Antibody swaps against a Rhodobacterales virulence factor domain-containing protein

The target was a virulence factor domain-containing protein from Rhodobacterales, or possibly one domain of it: MAQITLVYWRDIPAQIIAGKGRRGVKKPLPERFEQAIDRAAMKIGAKDSDAYLAEWRKVAAGEEPGDDAEAAEAVLARILSDYDTARLRALIANDGWEPPSS

The starting antibody Fv, numbered sequentially along each chain, was: VH: QVQLVQSGAEVKKPGASVKVSCKASGYSFRVFAMHWVRQAPGQGLEWMGYIKPSDGTTKYAQNFQDRVTMTRDTSISTAYMELSRLRSDDTAVYYCARLMPLYGGQVLGYWGQGTTVTVSS VL: DIVMSQSPSSLSASVGDRVTITCKSSQSLYNEEYEDDLLAWYQQKPGKSPKLLIYWANVLRSGVPDRFSGSGSGTDFTLTISSLQPEDFATYYCQQYYSGLTFGQGTKLEIK

Predicted complex (target, then binder):
Amino acid sequence: MAQITLVYWRDIPAQIIAGKGRRGVKKPLPERFEQAIDRAAMKIGAKDSDAYLAEWRKVAAGEEPGDDAEAAEAVLARILSDYDTARLRALIANDGWEPPSS
Amino acid sequence: QVQLVQSGAEVKKPGASVKVSCKASGYSFRVFAMHWVRQAPGQGLEWMGYIKPSDGTTKYAQNFQDRVTMTRDTSISTAYMELSRLRSDDTAVYYCARLMPLYGGQVLGYWGQGTTVTVSS
Amino acid sequence: DIVMSQSPSSLSASVGDRVTITCKSSQSLYNEEYEDDLLAWYQQKPGKSPKLLIYWANVLRSGVPDRFSGSGSGTDFTLTISSLQPEDFATYYCQQYYSGLTFGQGTKLEIK
């Protein structure tokens, strides 16, 4: 079992951390997530670098079966499935936040 | 989609000044610090400093403290680096660069094409 | 300032070789808040801007081929190319971002 931590900018996922401490496996997300963050910050006109930096957050996301590398790959696959193009566009349109549930 | 487009090559005499521009597009210019890095012919990369476009705050590398001025014009999304009292060893390619959006990191993910400055006596 | 020392200064290798480049910092680059070593690697081809390859010592930027890997911690870091390709002949730089930014002197990788 690996401990999972997710890094977000607002509600846009940016990074997966599998495992504990300095030796955790860190898995970046594909470039479209980086671009989504840039676009969301562009649209809302983040007022300075301090405000932008304050929007990063780490979220404990439970445990995943396997070793750290296997767990990171499994979580990556789920995030890629869950955050398709339409969801990323919705996040960008809502200033980096998940739209309200309907 | 992030683009940094720099001004053209410059030829200067010793003692003159040079001002290199870097026009940014594809992101919110005010959000990310603009860094400047130079590279003398056949040499490595040398960090010169940064400017925060939001308020104009700067930090300069010690070697450049007395000679460099970094400014910006947010209305045209452009950063500037001016180096004064030029010497022949200031001959270099000058790059602007922007940070990658990374938690806990100051890594230069986006680079301009470079501006060659030649200082000849 | 944190001094970054790379070795070797240059090396020659053939396509398919495994290549290792080292980088040493004058002080530890480990940050306890981020739980990581604040070290990046860049590739630069002649006449081109540097390209970021690796950050946090061992995390590949999206789109970087997996033949590139980073390792090390604290003060000693390594960039490895597991099977050299023709497009990998370039100069490689490490960069610390623990306190300010400083680059290593570079390692030029040439075709044998």

All structures and binding effects described here were predicted by computer, and none was measured in a laboratory.

1. The first design made the swaps VL Y30->L / VL L60->V. The tyrosine lay against target R22, while the leucine only grazed target P28. Predicted binding was far weaker, so the starting antibody remained the template, the base for further swaps. The complex could not be modelled reliably. Losing an aromatic ring beside arginine may have hurt, but neither swap was tested alone.

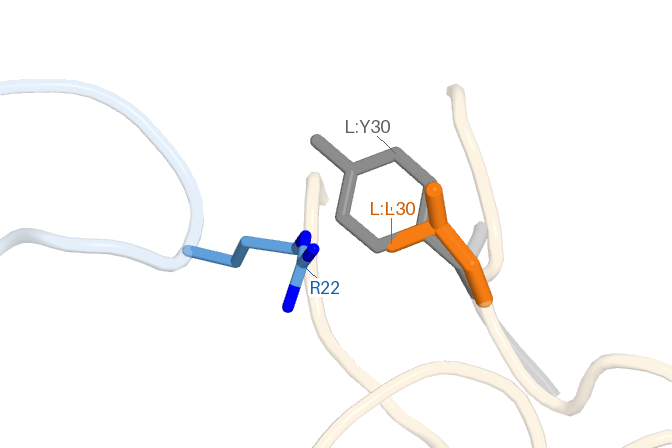
VL Y30->L beside target R22, with the old side chain gray, the new one orange and the target residue blue. Dashes in these pictures mark polar contacts in a single prediction; the text goes by what most predictions agree on, which may be fewer bonds.

2. VH F32->H replaced a CDR-H1 ring that rested on target Y52. The modelled interaction got stronger, and this design became the template. Histidine kept the Y52 contact, while VL Y34 and VL E35 gained hydrogen bonds to target K26 and G21. A ring with polar nitrogens may suit a site that has both a tyrosine and the acidic target D38 nearby.

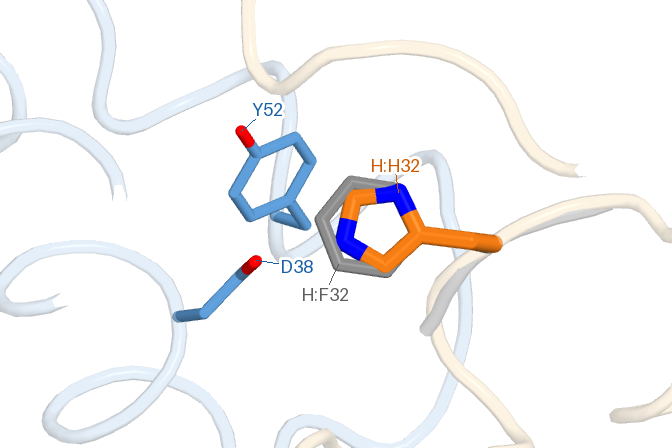
VH F32->H with target D38 and Y52.

3. VL E33->R reversed the charge of a CDR-L1 residue that brushed target K58. The design scored below the template. Arginine found no lasting partner, and VL E35 lost its hydrogen bond to the target G21 backbone. A positive charge was plausibly less welcome near the lysine.

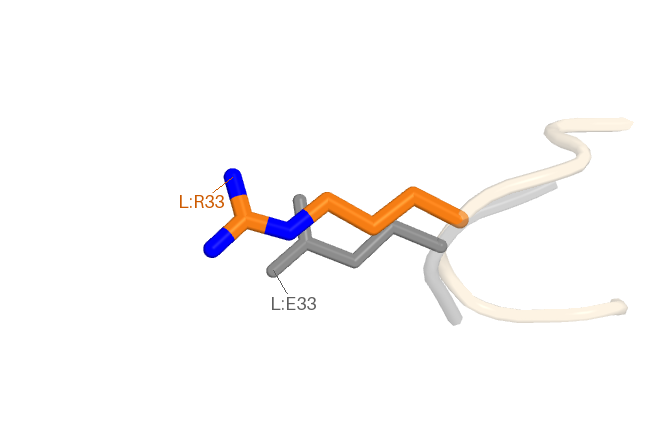
VL E33->R, with no target residue close enough to draw.

4. Next came VH Y27->T / VL D36->S. The tyrosine leaned on D38 in a target helix, and the aspartate formed a salt bridge with target K26. The pair was predicted to strengthen binding, and both swaps joined the template. The smaller side chains made only faint contacts, while VL S62 engaged target P30 and the E31 backbone. These contacts did not readily explain a gain that came despite a lost salt bridge.

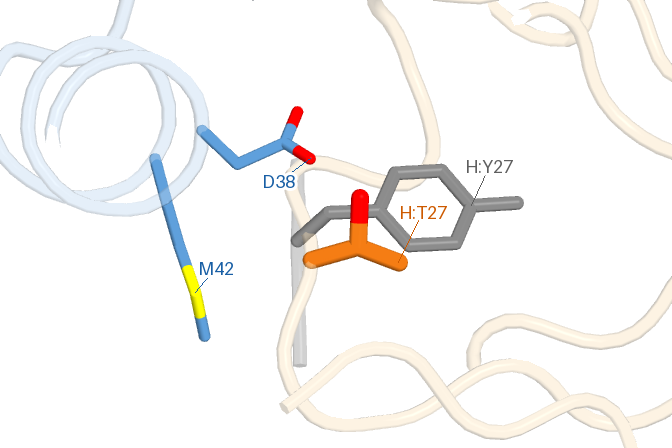
VH Y27->T with target D38 and M42.

5. VH Y103->P / VL V59->T altered two contacts with the target's strands. The CDR-H3 tyrosine covered target V7, W56 and K58, and the CDR-L2 valine sat against target K26 and P28. The modelled interaction got much weaker. Proline retained only W56, and threonine only P28. Removing a broad ring and making the valine site polar probably reduced nonpolar burial in both places.

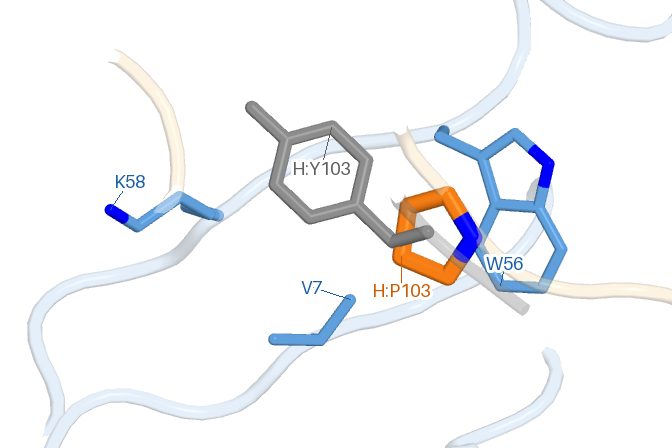
VH Y103->P with target V7, W56 and K58.

6. In VH S28->Y / VH Y103->P, the outgoing serine touched target A41 and M42, and the outgoing tyrosine spanned target V7, W56 and K58. This combination was predicted to destabilize the complex. VH Y28 reached the same residues as serine had, while proline held only W56. New VL contacts with target K26 and K58 apparently could not compensate.

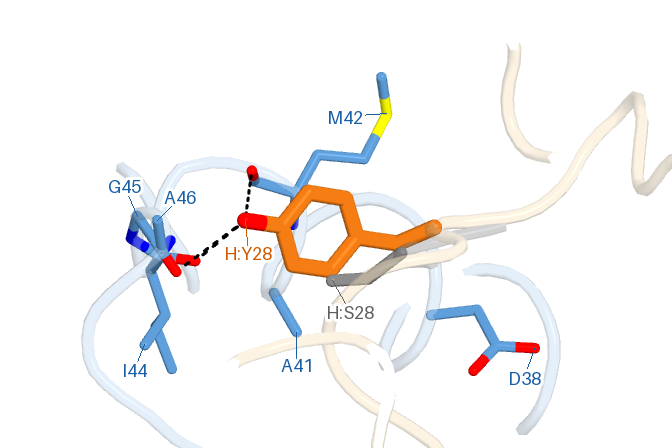
VH S28->Y with target D38, A41, M42 and A46.

7. VH Y103->P was then made alone, again removing the ring from target V7, W56 and K58. Predicted binding was weaker than the template's. Only the W56 contact survived at this position, and this time the cost could be assigned to one swap. Proline is probably too compact to span the patch, and it may also constrain the loop.

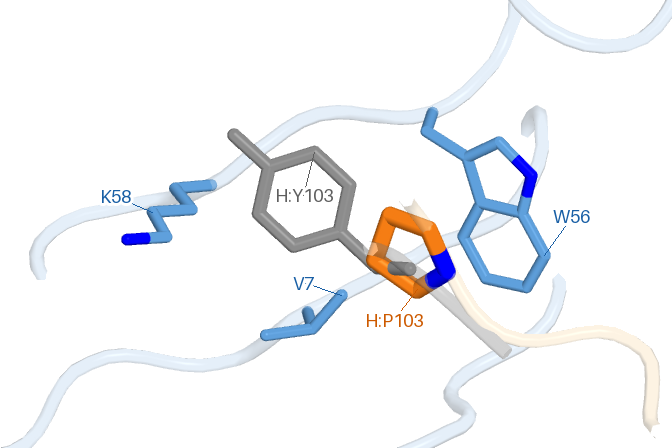
VH Y103->P facing target V7, W56 and K58.

8. VH S54->G removed a CDR-H2 side chain that skimmed target K47, D48 and S49. Predicted binding was essentially unchanged, and the template stood. VH S28, R30 and V31 gained contacts with target D38, K47 and D48, respectively. Meanwhile, VL R61 lost its salt bridge to target E34, and VL S62 let go of target P30 and E31. Gains on one side seemed to cancel losses on the other.

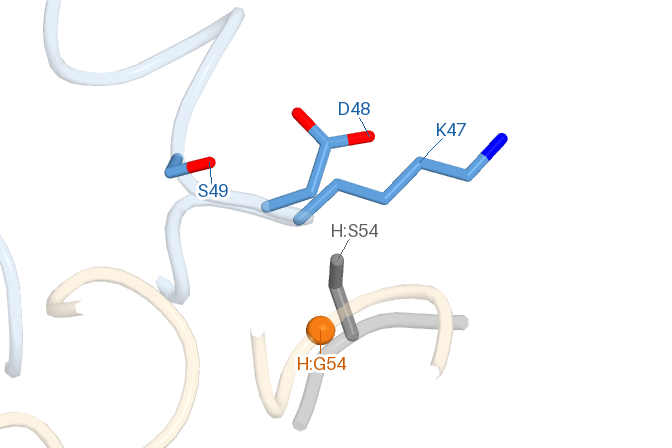
VH S54->G with target K47, D48 and S49.

9. VH S28->Y / VL V59->T changed the serine beside target A41 and M42 and the valine on target K26 and P28. The result scored below the template. Tyrosine touched just M42 and threonine just P28, although CDR-H3 added contacts with target E34 and D38. Poorer packing at either swapped site could have been responsible.

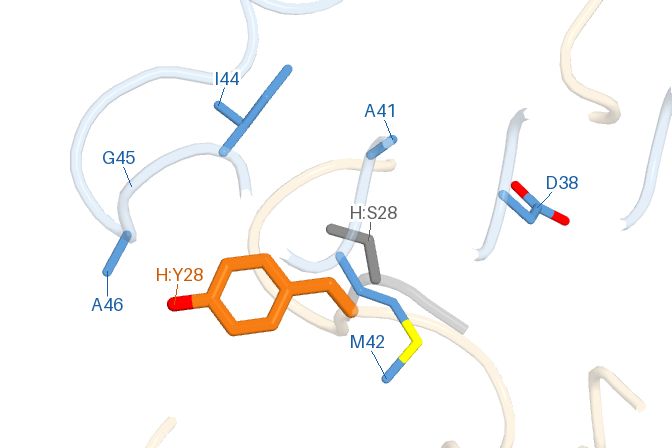
VH S28->Y near target D38, A41, M42 and A46.

10. With VH S54->G / VH L102->E, both old residues were marginal contacts, the serine near target K47 to S49 and the leucine near target W56. The design scored about level with the template and was not kept. The trade of contacts seen in design 8 recurred. Glutamate landed close to the similarly charged target E34 at no evident cost, perhaps because water screened the charges.

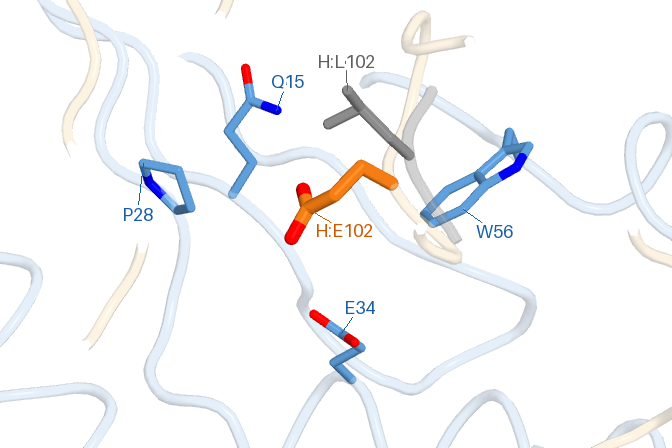
VH L102->E with target Q15, P28, E34 and W56.

11. VH S28->L put a hydrophobic side chain where serine met target A41 and M42. The swap was predicted to weaken binding. Leucine touched the same two residues and gained no others, which suggested that nonpolar bulk alone was not enough at this part of the helix.

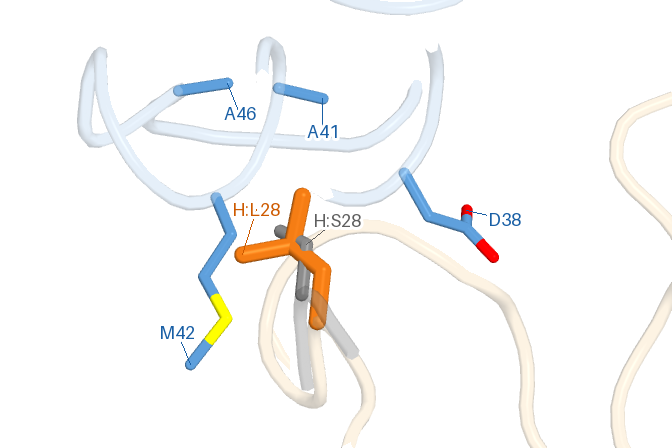
VH S28->L with target D38, A41, M42 and A46.

12. VL L101->I changed a CDR-L3 residue that had no consistent contact with the target. The modelled interaction stayed about as strong, and the template was retained. Isoleucine also stayed clear of the target, which probably explained the tolerance, although VH P101 and VH Y110 picked up contacts with target D38.

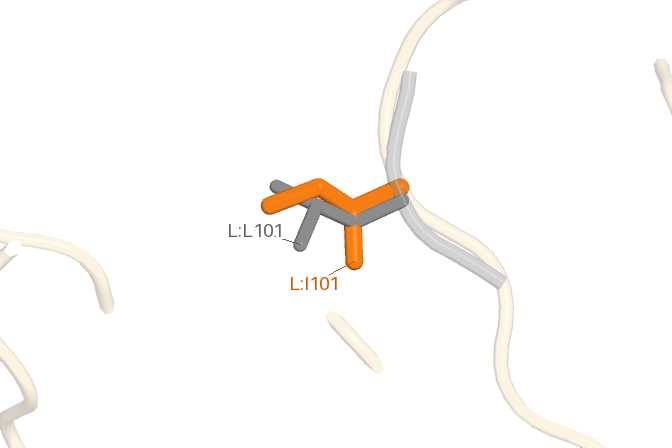
VL L101->I, with no target residue near enough to show.

13. VH T27->I / VL Y34->W replaced a threonine lightly touching target D38 and M42 and a tyrosine at the edge of target K26. Predicted binding came out weaker. Isoleucine remained peripheral, tryptophan settled against target K58, and VL S36 gained a hydrogen bond to K26. The contacts gave no clear reason for the decline.

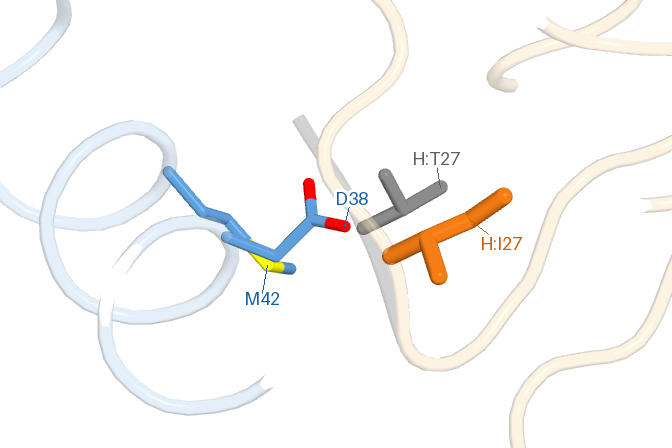
VH T27->I with target D38 and M42.

14. VH T27->Y / VH S28->N changed two neighbors, the threonine grazing target D38 and M42 and the serine resting on target A41 and M42. Predicted binding hardly moved, so neither swap was adopted. Tyrosine returned to D38, while asparagine touched M42 and hydrogen-bonded to the backbones of target A41 and A46. The new bonds may have offset a cost of restoring tyrosine, though this design could not separate the effects.

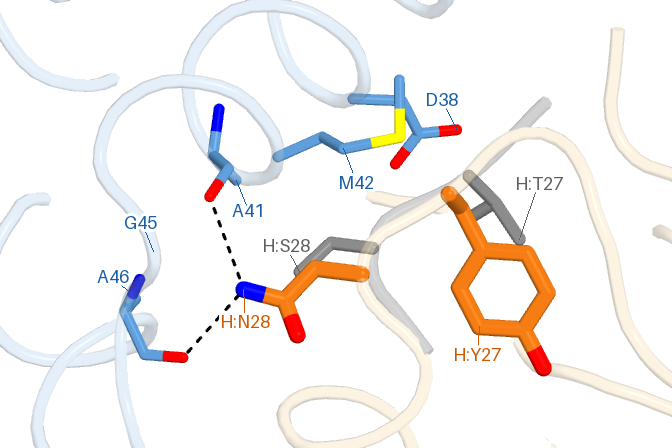
VH T27->Y / VH S28->N with target D38, A41, M42 and A46.

15. In VH S54->P / VH Y110->W, the serine lay loosely along target K47 to S49, and the tyrosine hydrogen-bonded to target E34. The modelled interaction got weaker. Proline met target A46 and S49, but tryptophan made only glancing contacts. Target D38 lost a hydrogen bond with VH H32 and gained bonds with VH S28. Losing the tyrosine's bond to E34 was one plausible cause, and a stiffer CDR-H2 was another.

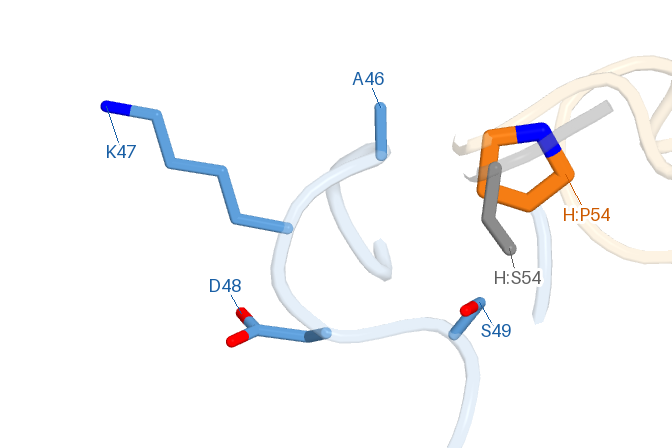
VH S54->P with target A46, K47, D48 and S49.

16. VH S28->Y / VH S54->G replaced the serine on target A41 and M42 and the serine skimming target K47 to S49. The pair was predicted to stabilize the complex and became the new template. Tyrosine now lay across target A41, M42, G45 and A46, hydrogen-bonding to the A46 backbone and, through its own backbone, to target D38. VH R30 and V31 engaged target K47 and D48. The gain came despite lost salt bridges from VH R98 and VL R61, and despite VH D55 approaching the acidic D48. Glycine, which changed predicted binding little by itself, may have let VH settle toward this target loop so that the tyrosine could fit.

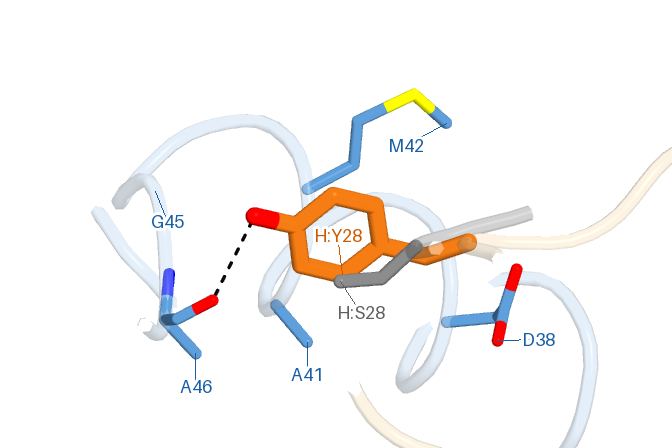
VH S28->Y with target D38, A41, M42, G45 and A46.

17. VH T27->Y restored the original residue where threonine now hydrogen-bonded to target D38. This design scored below the new template. Tyrosine only brushed target D38 and M42, while a salt bridge appeared between VH K52 and target D50. The single swap supported threonine here, probably because its short side chain placed a hydroxyl within reach of the aspartate.

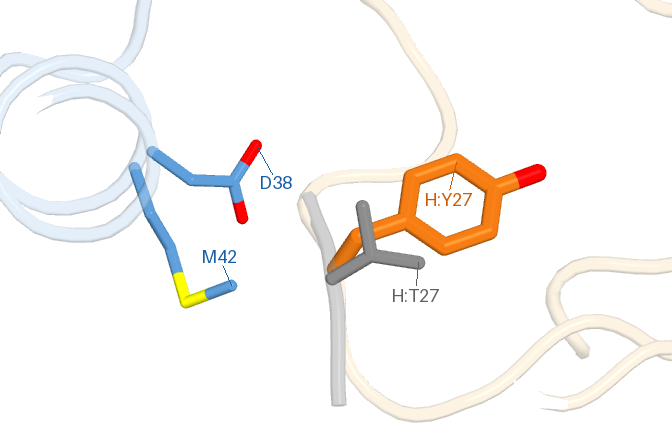
VH T27->Y with target D38 and M42.

18. VH G26->R / VH Y28->M replaced a glycine at the fringe of target D38 and the tyrosine engaging target D38, A41, M42, G45 and A46. Predicted binding was far weaker. Arginine merely grazed M42, and methionine kept A41 and M42 without the tyrosine's hydrogen bonds. VH V31 lost target A46 and D48, and VH Y103 lost a backbone bond to target Q15, although the VH R98 and VL R61 salt bridges returned. A looser hold on the target loop probably contributed, but neither swap was isolated.

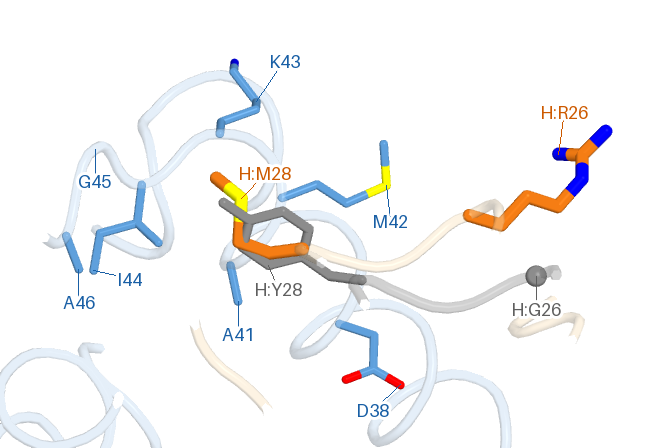
VH G26->R / VH Y28->M with target D38, A41, M42, G45 and A46.

Design 16 was the best overall, with a confidently modelled interface and far stronger predicted binding than the start. It carried VH Y27->T / VH S28->Y / VH F32->H / VH S54->G / VL D36->S.

Its sequence was: VH: QVQLVQSGAEVKKPGASVKVSCKASGTYFRVHAMHWVRQAPGQGLEWMGYIKPGDGTTKYAQNFQDRVTMTRDTSISTAYMELSRLRSDDTAVYYCARLMPLYGGQVLGYWGQGTTVTVSS VL: DIVMSQSPSSLSASVGDRVTITCKSSQSLYNEEYESDLLAWYQQKPGKSPKLLIYWANVLRSGVPDRFSGSGSGTDFTLTISSLQPEDFATYYCQQYYSGLTFGQGTKLEIK

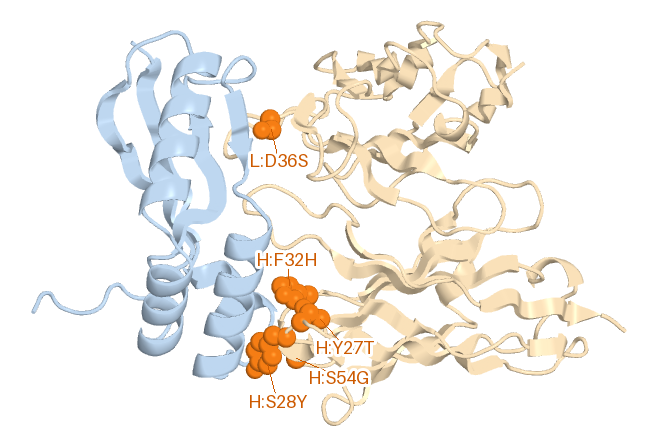
The whole final complex, with the target pale blue, the antibody pale orange and the side chains that differ from the start as orange spheres.

Taken together, the predictions favored a CDR-H1 that combined packing with hydrogen bonds along the target from D38 to D48. That meant a small hydroxyl-bearing threonine at VH 27, reaching target D38, and a polar histidine ring at VH 32, meeting target D38 and Y52. Tyrosine at VH 28 was favored only alongside glycine at VH 54, where it reached the target A46 backbone.

Against the target's strands, the predictions favored a broad aromatic ring at VH 103. They also supported keeping VL Y30 on target R22, the nonpolar VL V59 on target K26 and P28, and the VH Y110 hydrogen bond to target E34, although that evidence came from paired swaps. They disfavored proline at VH 103, leucine at VH 28, arginine at VL 33 and, in the final setting, tyrosine at VH 27. Salt bridges were a poor guide, since predicted binding could rise as they were lost and fall as they formed.